Student: The target is the Phage-Barnase-EndoU-ColicinE5/D-RelE like nuclease 3 domain-containing protein: MGSGYNGYMHTKGANERFKPKKLMNELRNSGVKYTEKDVVLVTKNYNGKLLWLEKGNELSGLEHIEMRHRNDFDANTNIQDLLMKILASKPLKHFSRKKGKELADIYLYKVNSKLYLVAYGDNGYIVSFYPYGEGGNYV

The starting nanobody, numbered sequentially along its chain, is: QVQLQESGGGLVQAGGSLRLSCAASGNISLDPNVGWYRQAPGKEREFVAAIFLFDETYYADSVKGRFTISRDNAKNTVYLQMNSLKPEDTAVYYCASAFRGYWGQGTQVTVSS

Structure prediction before any mutation:
């Protein structure tokens, strides 16, 4: 459960910001496979594409980001807030990885003079997120 | 839609080696992140190893130095090379992808003393 990440389970404001009812309804009606109790962010990117982040595990989601990339972010950074802001901007570059369904592509963003990578799939599932080119580790 | 198929399990003596394979059916790449989990009878499923974008790897402490995960993108297959096997490694091994809900049926690994 989240605090920024954890605090969202126990704060009304966090639910309204990270899991607005309208977008959660869109996710429920989308037909994608997801675990509702594990959703920690649902948002739309600059194109209006519905994206979502789950608590995840070692391979994807918030736990993956924390495990692999927490030290690449400032200690005070709320990953969900920053990710929502980043995804609302137009990506600088889109790296298509492979043809086919469920392929996760990499998106490069520049926001406030910093570079970020987000990996998400065609279905909108967010795999990973981290600052890029600041000496951080990868995915 | 994506179905993962593990293979390569079997019975092996302690100190021996096995190589597990994970292939995806359909038109789905095993990119970006793929991993192995295992579950012994009566125990919770536990993480074993992962391979991430750019082929970076990550291992559970209990297998580090003994197991090696690798990927062959041409064959769309991920491998787990398991060396120096111990009876504690006995479990059903599952391949999993980064996308939620995609797990294989598992392959049994049994390490006898």
């Amino acid at each position: 459960m989240g605090s920024g990440y954890n605090g969202y389970m126990h704060t009304k404001g966090a639910n309204e910001r990270f899991k607005p009812k309208k977008l959660m309804n869109e996710l429920r009606n989308s037909g994608v496979k997801y675990t509702e109790k594990d959703v920690v962010l649902v948002t739309k990117n600059y194109n209006g594409k519905l994206l979502w982040l789950e608590k995840g595990n070692e391979l994807s989601g918030l736990e993956h980001i924390e495990m692999r990339h927490r030290n690449d972010f400032d200690a005070n950074t709320n990953i969900q807030d920053l990710l929502m802001k980043i995804l609302a901007s137009k990506p600088l570059k889109h790296f298509s990885r492979k043809k086919g369904k469920e392929l996760a592509d990499i998106y490069l963003y520049k926001v406030n003079s910093k570079l970020y990578l987000v990996a998400y799939g065609d279905n909108g599932y967010i795999v990973s997120f981290y600052p890029y080119g600041e000496g951080g580790n990868y995915v | 839609q994506v179905q993962l198929q593990e293979s390569g399990g079997g019975l092996v003596q302690a100190g021996g080696s096995l190589r597990l394979s994970c292939a995806a059916s359909g038109n789905i790449s095993l990119d970006p992140n793929v991993g192995w989990y295992r579950q012994a009878p009566g125990k919770e499923r536990e993480f074993v190893a992962a391979i991430f974008l750019f082929d970076e790897t990550y291992y559970a402490d209990s297998v580090k130095g003994r197991f090696t995960i690798s990927r062959d993108n041409a064959k769309n297959t991920v491998y787990l090379q398991m060396n120096s096997l111990k009876p504690e490694d006995t479990a059903v091994y599952y391949c999993a992808s980064a996308f939620r809900g995609y797990w294989g049926q598992g392959t049994q690994v049994t390490v006898s003393s």

Tutor: All structures and binding changes here are computed predictions, not laboratory measurements.

Student: What happens with N33->Y and G35->W in CDR1, plus S97->I in CDR3?

Tutor: This mutant scores far below the start and has no reliable placement. Binder N33 originally hydrogen-bonds to the backbone of target L59, which binder G35 and S97 also graze. Three larger side chains probably crowd that leucine.

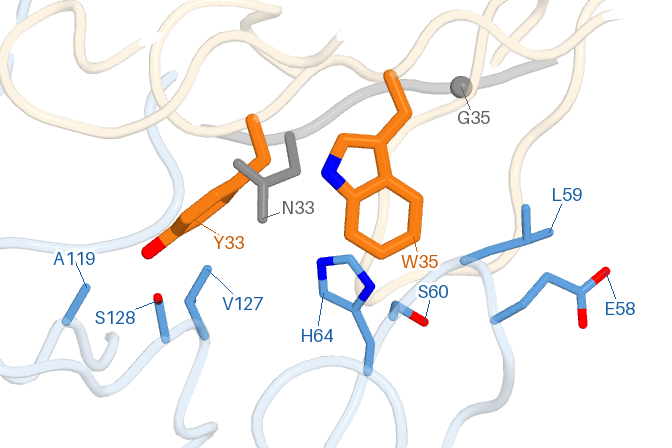
N33->Y and G35->W near target L59, S60 and H64, with old side chains gray, new ones orange and target residues blue. Throughout, dashed lines are the polar contacts of just the one model drawn; a bond that most other predictions lack is treated as absent in the text.

Student: And A98->T, F99->H and R100->Y, all in CDR3?

Tutor: The modelled interface deteriorates sharply, leaving no trustworthy pose. In the start, binder A98 rests on target V127, F99 lies against a patch including target L103, A104 and Y125, and R100 forms a salt bridge with target E54. Losing that charge or the nonpolar fit could be responsible.

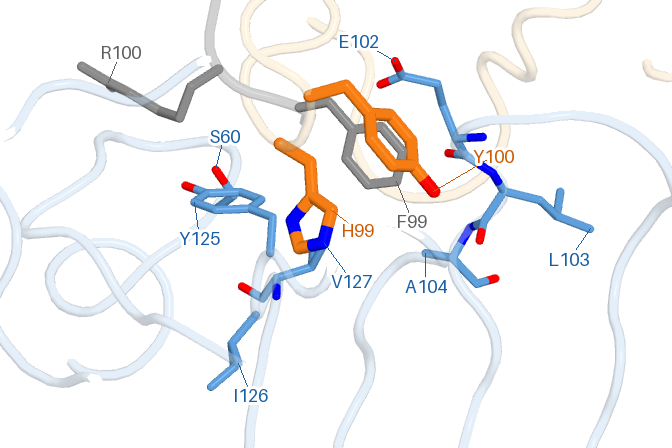
F99->H and R100->Y overlaid on the earlier pose, near target L103, A104 and Y125.

Student: What about E56->M in CDR2, with R100->S and Y102->V in CDR3?

Tutor: It is far inferior by the score, and its position is uncertain. The edits remove two salt bridges, binder E56 to target R68 and binder R100 to target E54, plus the hydrogen bond from binder Y102 to target E102. Those charged target residues may need complementary partners.

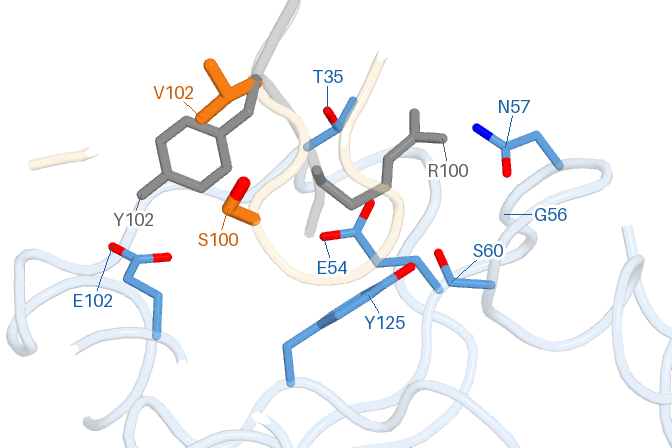
R100->S and Y102->V overlaid on the earlier pose, near target E54, E102 and Y125.

Student: How does Y58->K in CDR2 fare with F99->L and R100->K?

Tutor: The modelled interface improves, and this becomes the working design. Binder K100 keeps the salt bridge to target E54 and the contact with Y125, while reaching target K33 and Y34 and hydrogen-bonding to T35. Binder K58 lies against target M67 as the tyrosine did, and the smaller L99 retains only target L103. The added contacts of K100 are a plausible cause, though no edit is isolated.

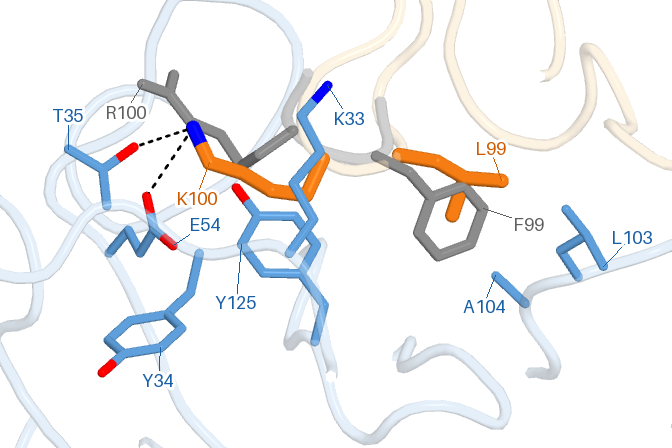
R100->K and F99->L with target Y34, T35, E54, L103 and Y125.

Student: Suppose L53->V in CDR2 joins A96->W and G101->A in CDR3?

Tutor: That scores far below the working design, with no dependable pose. Shortening binder L53 may cost its hydrophobic contact with target I106. Binder A96 and G101 only brush target L59 and K33, respectively, but may lack room to grow.

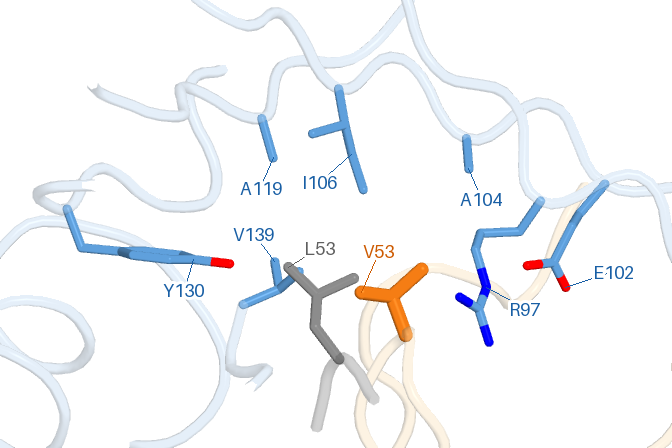
L53->V near target R97, I106 and V139.

Student: What do N27->V in CDR1 and L99->V do?

Tutor: The modelled interaction gets weaker. Binder N27 only skims the target, whereas V27 meets target G100. Binder V99 keeps target L103 and adds A104. These contacts don't explain the decline.

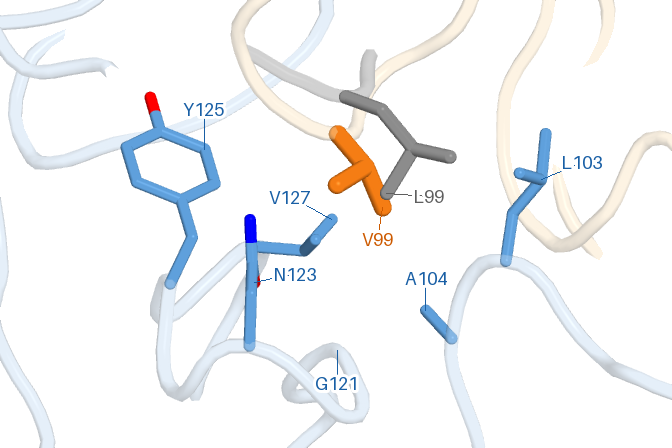
L99->V beside target L103 and A104.

Student: And S29->G with V34->L, both in CDR1?

Tutor: This mutant is inferior by the score. Binder position 29 goes from no stable contact to grazing the target loop from K101 to L103, while position 34 still just brushes target L59. Glycine might loosen CDR1, but the contacts reveal little.

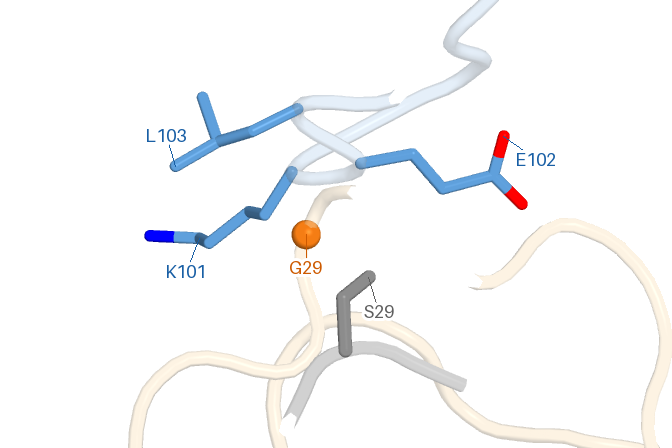
S29->G beside target K101, E102 and L103.

Student: How about N27->F with S97->R?

Tutor: It scores below the working design. Binder F27 loses the asparagine's faint touch on target K101 and L103, and binder R97 only skims target L59, as the serine did. Neither larger side chain appears to find a partner.

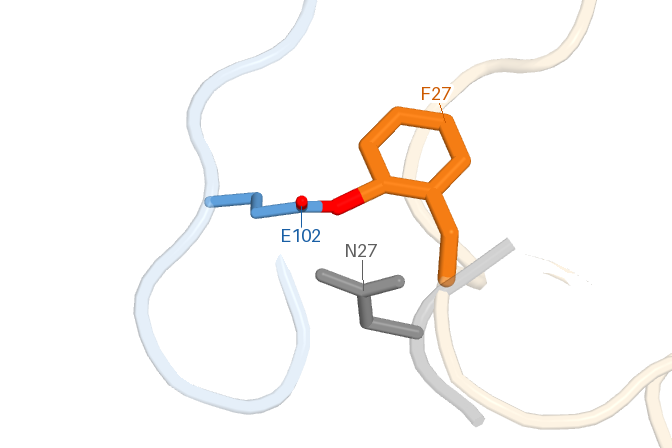
N27->F near target E102, with the old binder overlaid on the new pose.

Student: What comes of D31->N in CDR1 with A98->Y?

Tutor: The modelled interaction gets much weaker. Binder D31 has a salt bridge to target R97, while neutral N31 lies against target L103 instead. Binder Y98 reaches target A104 and V127, but gives up alanine's contact with target L59 and its backbone hydrogen bond to S60. The new contacts apparently cannot replace the old.

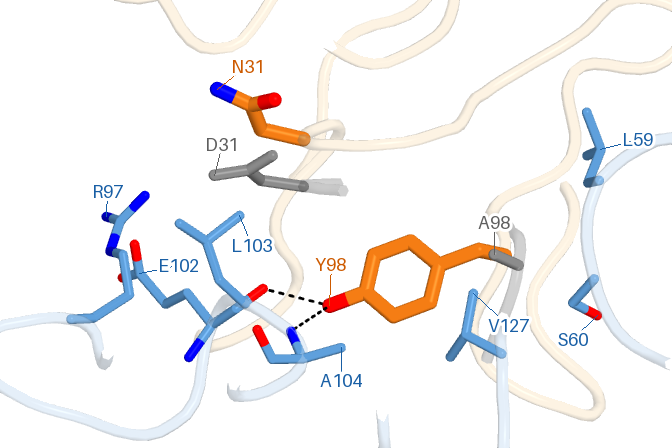
A98->Y and D31->N with target S60, R97, L103, A104 and V127.

Student: And F52->L in CDR2 with L99->V?

Tutor: The modelled interface deteriorates greatly. Binder L52 still meets target H64 and R68, and V99 still meets target L103. Elsewhere, some contacts appear, but binder K58 leaves target M67. An aromatic ring may suit the flat histidine and arginine groups better, although L99->V could share the blame.

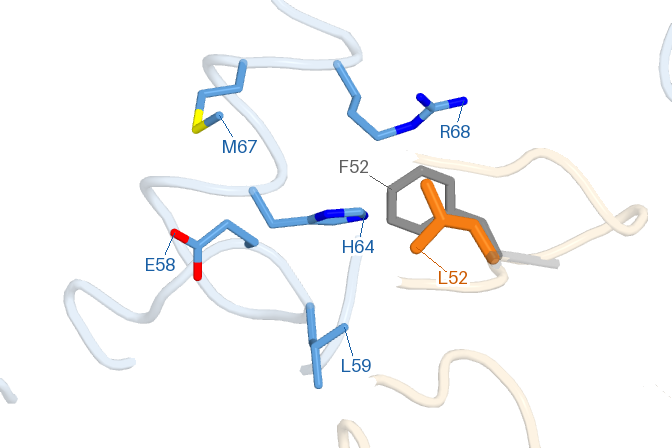
F52->L beside target H64, M67 and R68.

Student: What about S29->P and P32->I in CDR1, with E56->D?

Tutor: The score is essentially unchanged, so the edits are not kept. Binder position 32 trades target A104 for V127, and position 29 still lacks a lasting contact. Binder D56 preserves the salt bridge to target R68, suggesting that the shorter acid suffices.

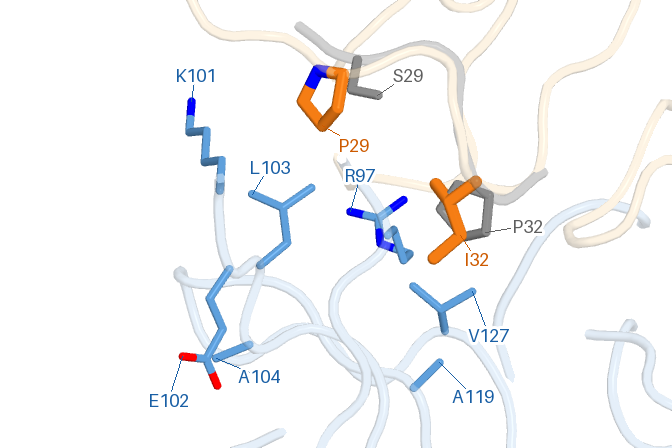
P32->I and S29->P near target L103, A104 and V127.

Student: And P32->F with E56->D?

Tutor: This mutant is superior by the score and becomes the working design. Binder F32 covers target A104, A119 and V127, a hydrophobic patch on the strands where proline reaches only A104. Binder D56 again pairs with target R68, and binder N27 and S29 gain contacts along the target's K101 to L103 loop. Since E56->D also appears in the previous mutant, the ring is the likelier contributor.

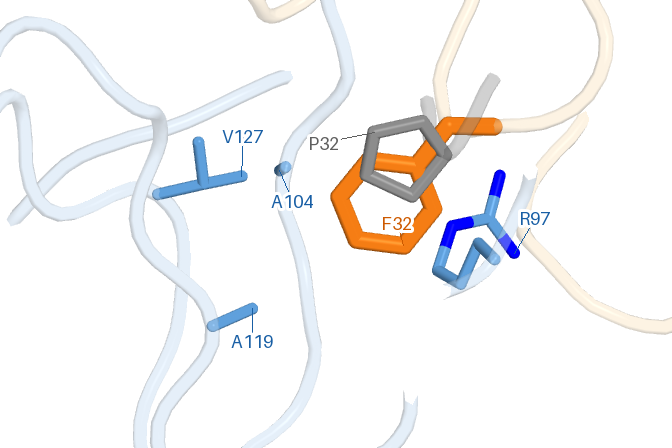
P32->F with target R97, A104, A119 and V127.

Student: What does S29->P do alongside D55->G in CDR2?

Tutor: The modelled interaction gets stronger, and both edits carry forward. Binder P29 keeps serine's contact with target L103 but not K101, and binder N27 loses a backbone hydrogen bond to target E102. Binder position 55 has no persistent contact either way. The contacts don't explain the gain; proline's rigidity or glycine's freedom to turn may favor useful loop shapes.

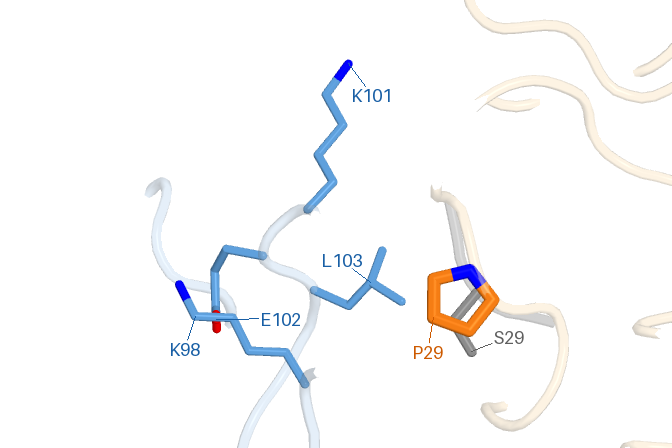
S29->P near target K101, E102 and L103.

Student: How does G35->K fare with F54->Q in CDR2?

Tutor: It scores far below the working design and cannot be placed with confidence. Binder F54 lies along target N137, Y138 and V139, a surface glutamine may cover poorly. Lysine at binder position 35 could also force bulk and charge against target L59.

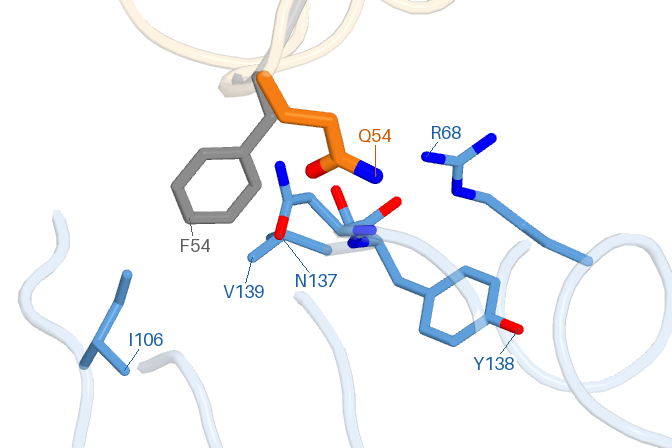
F54->Q overlaid on the earlier pose, near target N137, Y138 and V139.

Student: And P29->S with A98->P?

Tutor: The modelled interface deteriorates severely, with no settled pose. Binder A98 hydrogen-bonds through its backbone to target S60, and proline, which lacks an amide hydrogen and restricts the backbone, could disrupt that. Earlier working designs tolerate serine at binder position 29, near target L103, so A98->P is the stronger suspect.

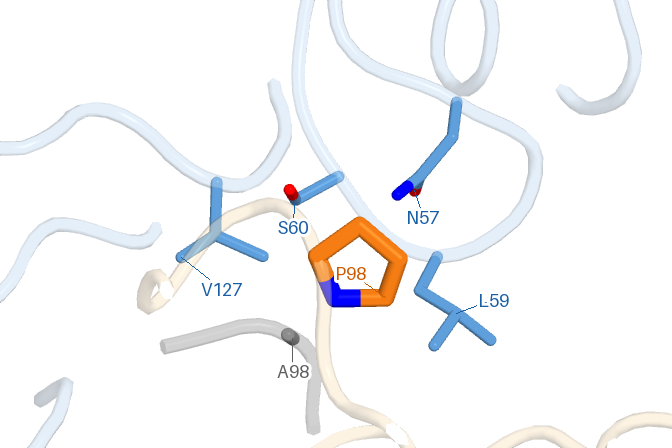
A98->P overlaid on the earlier pose, near target L59 and S60.

Student: What happens with F32->W, A96->Y and K100->N?

Tutor: The mutant is inferior by the score, and its pose shifts. Binder W32 stays on the hydrophobic patch, and Y96 gains hydrogen bonds to target S60 and Y125. Binder N100, however, abandons target E54 and T35 for D122 and N123, while binder K58 leaves target M67. The lost salt bridge may outweigh the new hydrogen bonds.

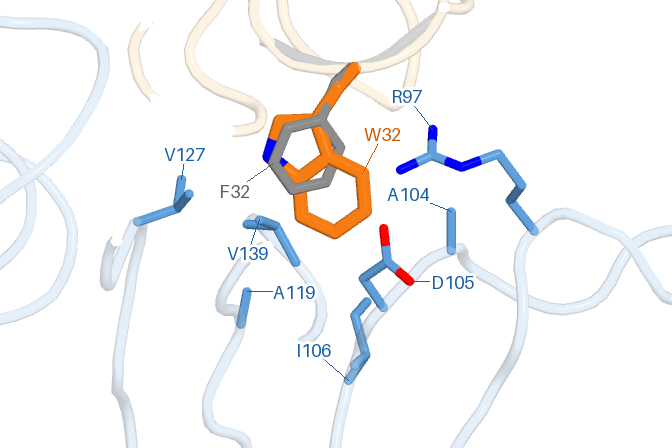
F32->W with target A104, I106, A119, V127 and V139.

Student: What about D56->T, A96->F and L99->G?

Tutor: The modelled interaction gets far weaker. Binder T56 holds target R68 by a hydrogen bond instead of a salt bridge, and G99 only grazes target A104, where leucine sat. Binder F96 reaches target N57 and L59, but binder K58 again loses target M67. Lost charge, a looser CDR3 and added bulk could each contribute.

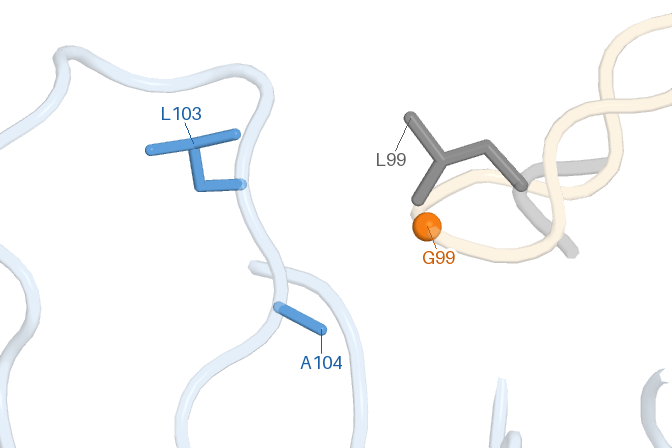
L99->G beside target L103 and A104.

Student: And N33->W, F54->A and A98->Y?

Tutor: It is far inferior by the score, with no credible placement. The binder loses the asparagine that hydrogen-bonds to the backbone of target L59, and the ring that lies on target Y138. Two large aromatics probably also crowd the target's L59 and S60 loop.

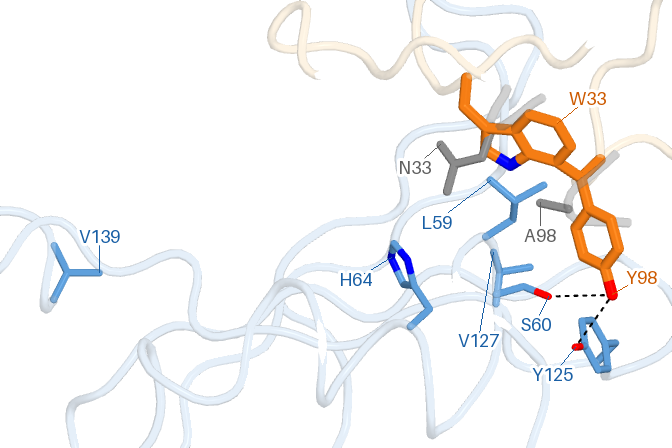
A98->Y and N33->W near target L59, S60 and V127.

Student: Which design comes out best overall?

Tutor: The working design carrying S29->P, P32->F, D55->G, E56->D, Y58->K, F99->L and R100->K. It scores far above the start, and its interface is predicted with confidence. Its sequence is: QVQLQESGGGLVQAGGSLRLSCAASGNIPLDFNVGWYRQAPGKEREFVAAIFLFGDTKYADSVKGRFTISRDNAKNTVYLQMNSLKPEDTAVYYCASALKGYWGQGTQVTVSS

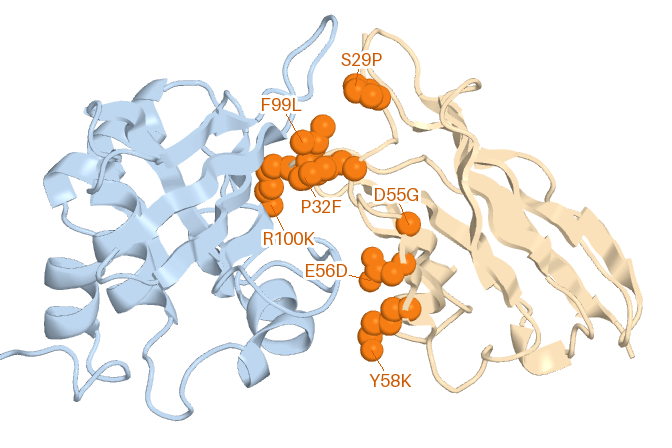
The whole final complex, with the target pale blue, the binder pale orange and side chains that differ from the start as orange spheres.

Student: So what does this target want from a binder?

Tutor: The predictions favor matched charges around hydrophobic packing. The charge pairs are binder D31 with target R97, an acid at binder position 56 with target R68, and a base at binder position 100 with target E54, where lysine also reaches target T35.

For packing, they favor phenylalanine at binder position 32 over target A104 and V127, with binder L99 alongside. In CDR2, F52 meets target H64 and R68, L53 meets target I106, and F54 meets target Y138. The target's E58 to S60 loop is held by binder N33 and A98 and the framework aromatics Y37 and F47.

They disfavor neutralizing those charges, trimming the CDR2 hydrophobic residues, and adding bulk near target L59 at binder positions 33 to 35 or 96 to 98. Because every mutant combines edits, each single-position preference remains an inference.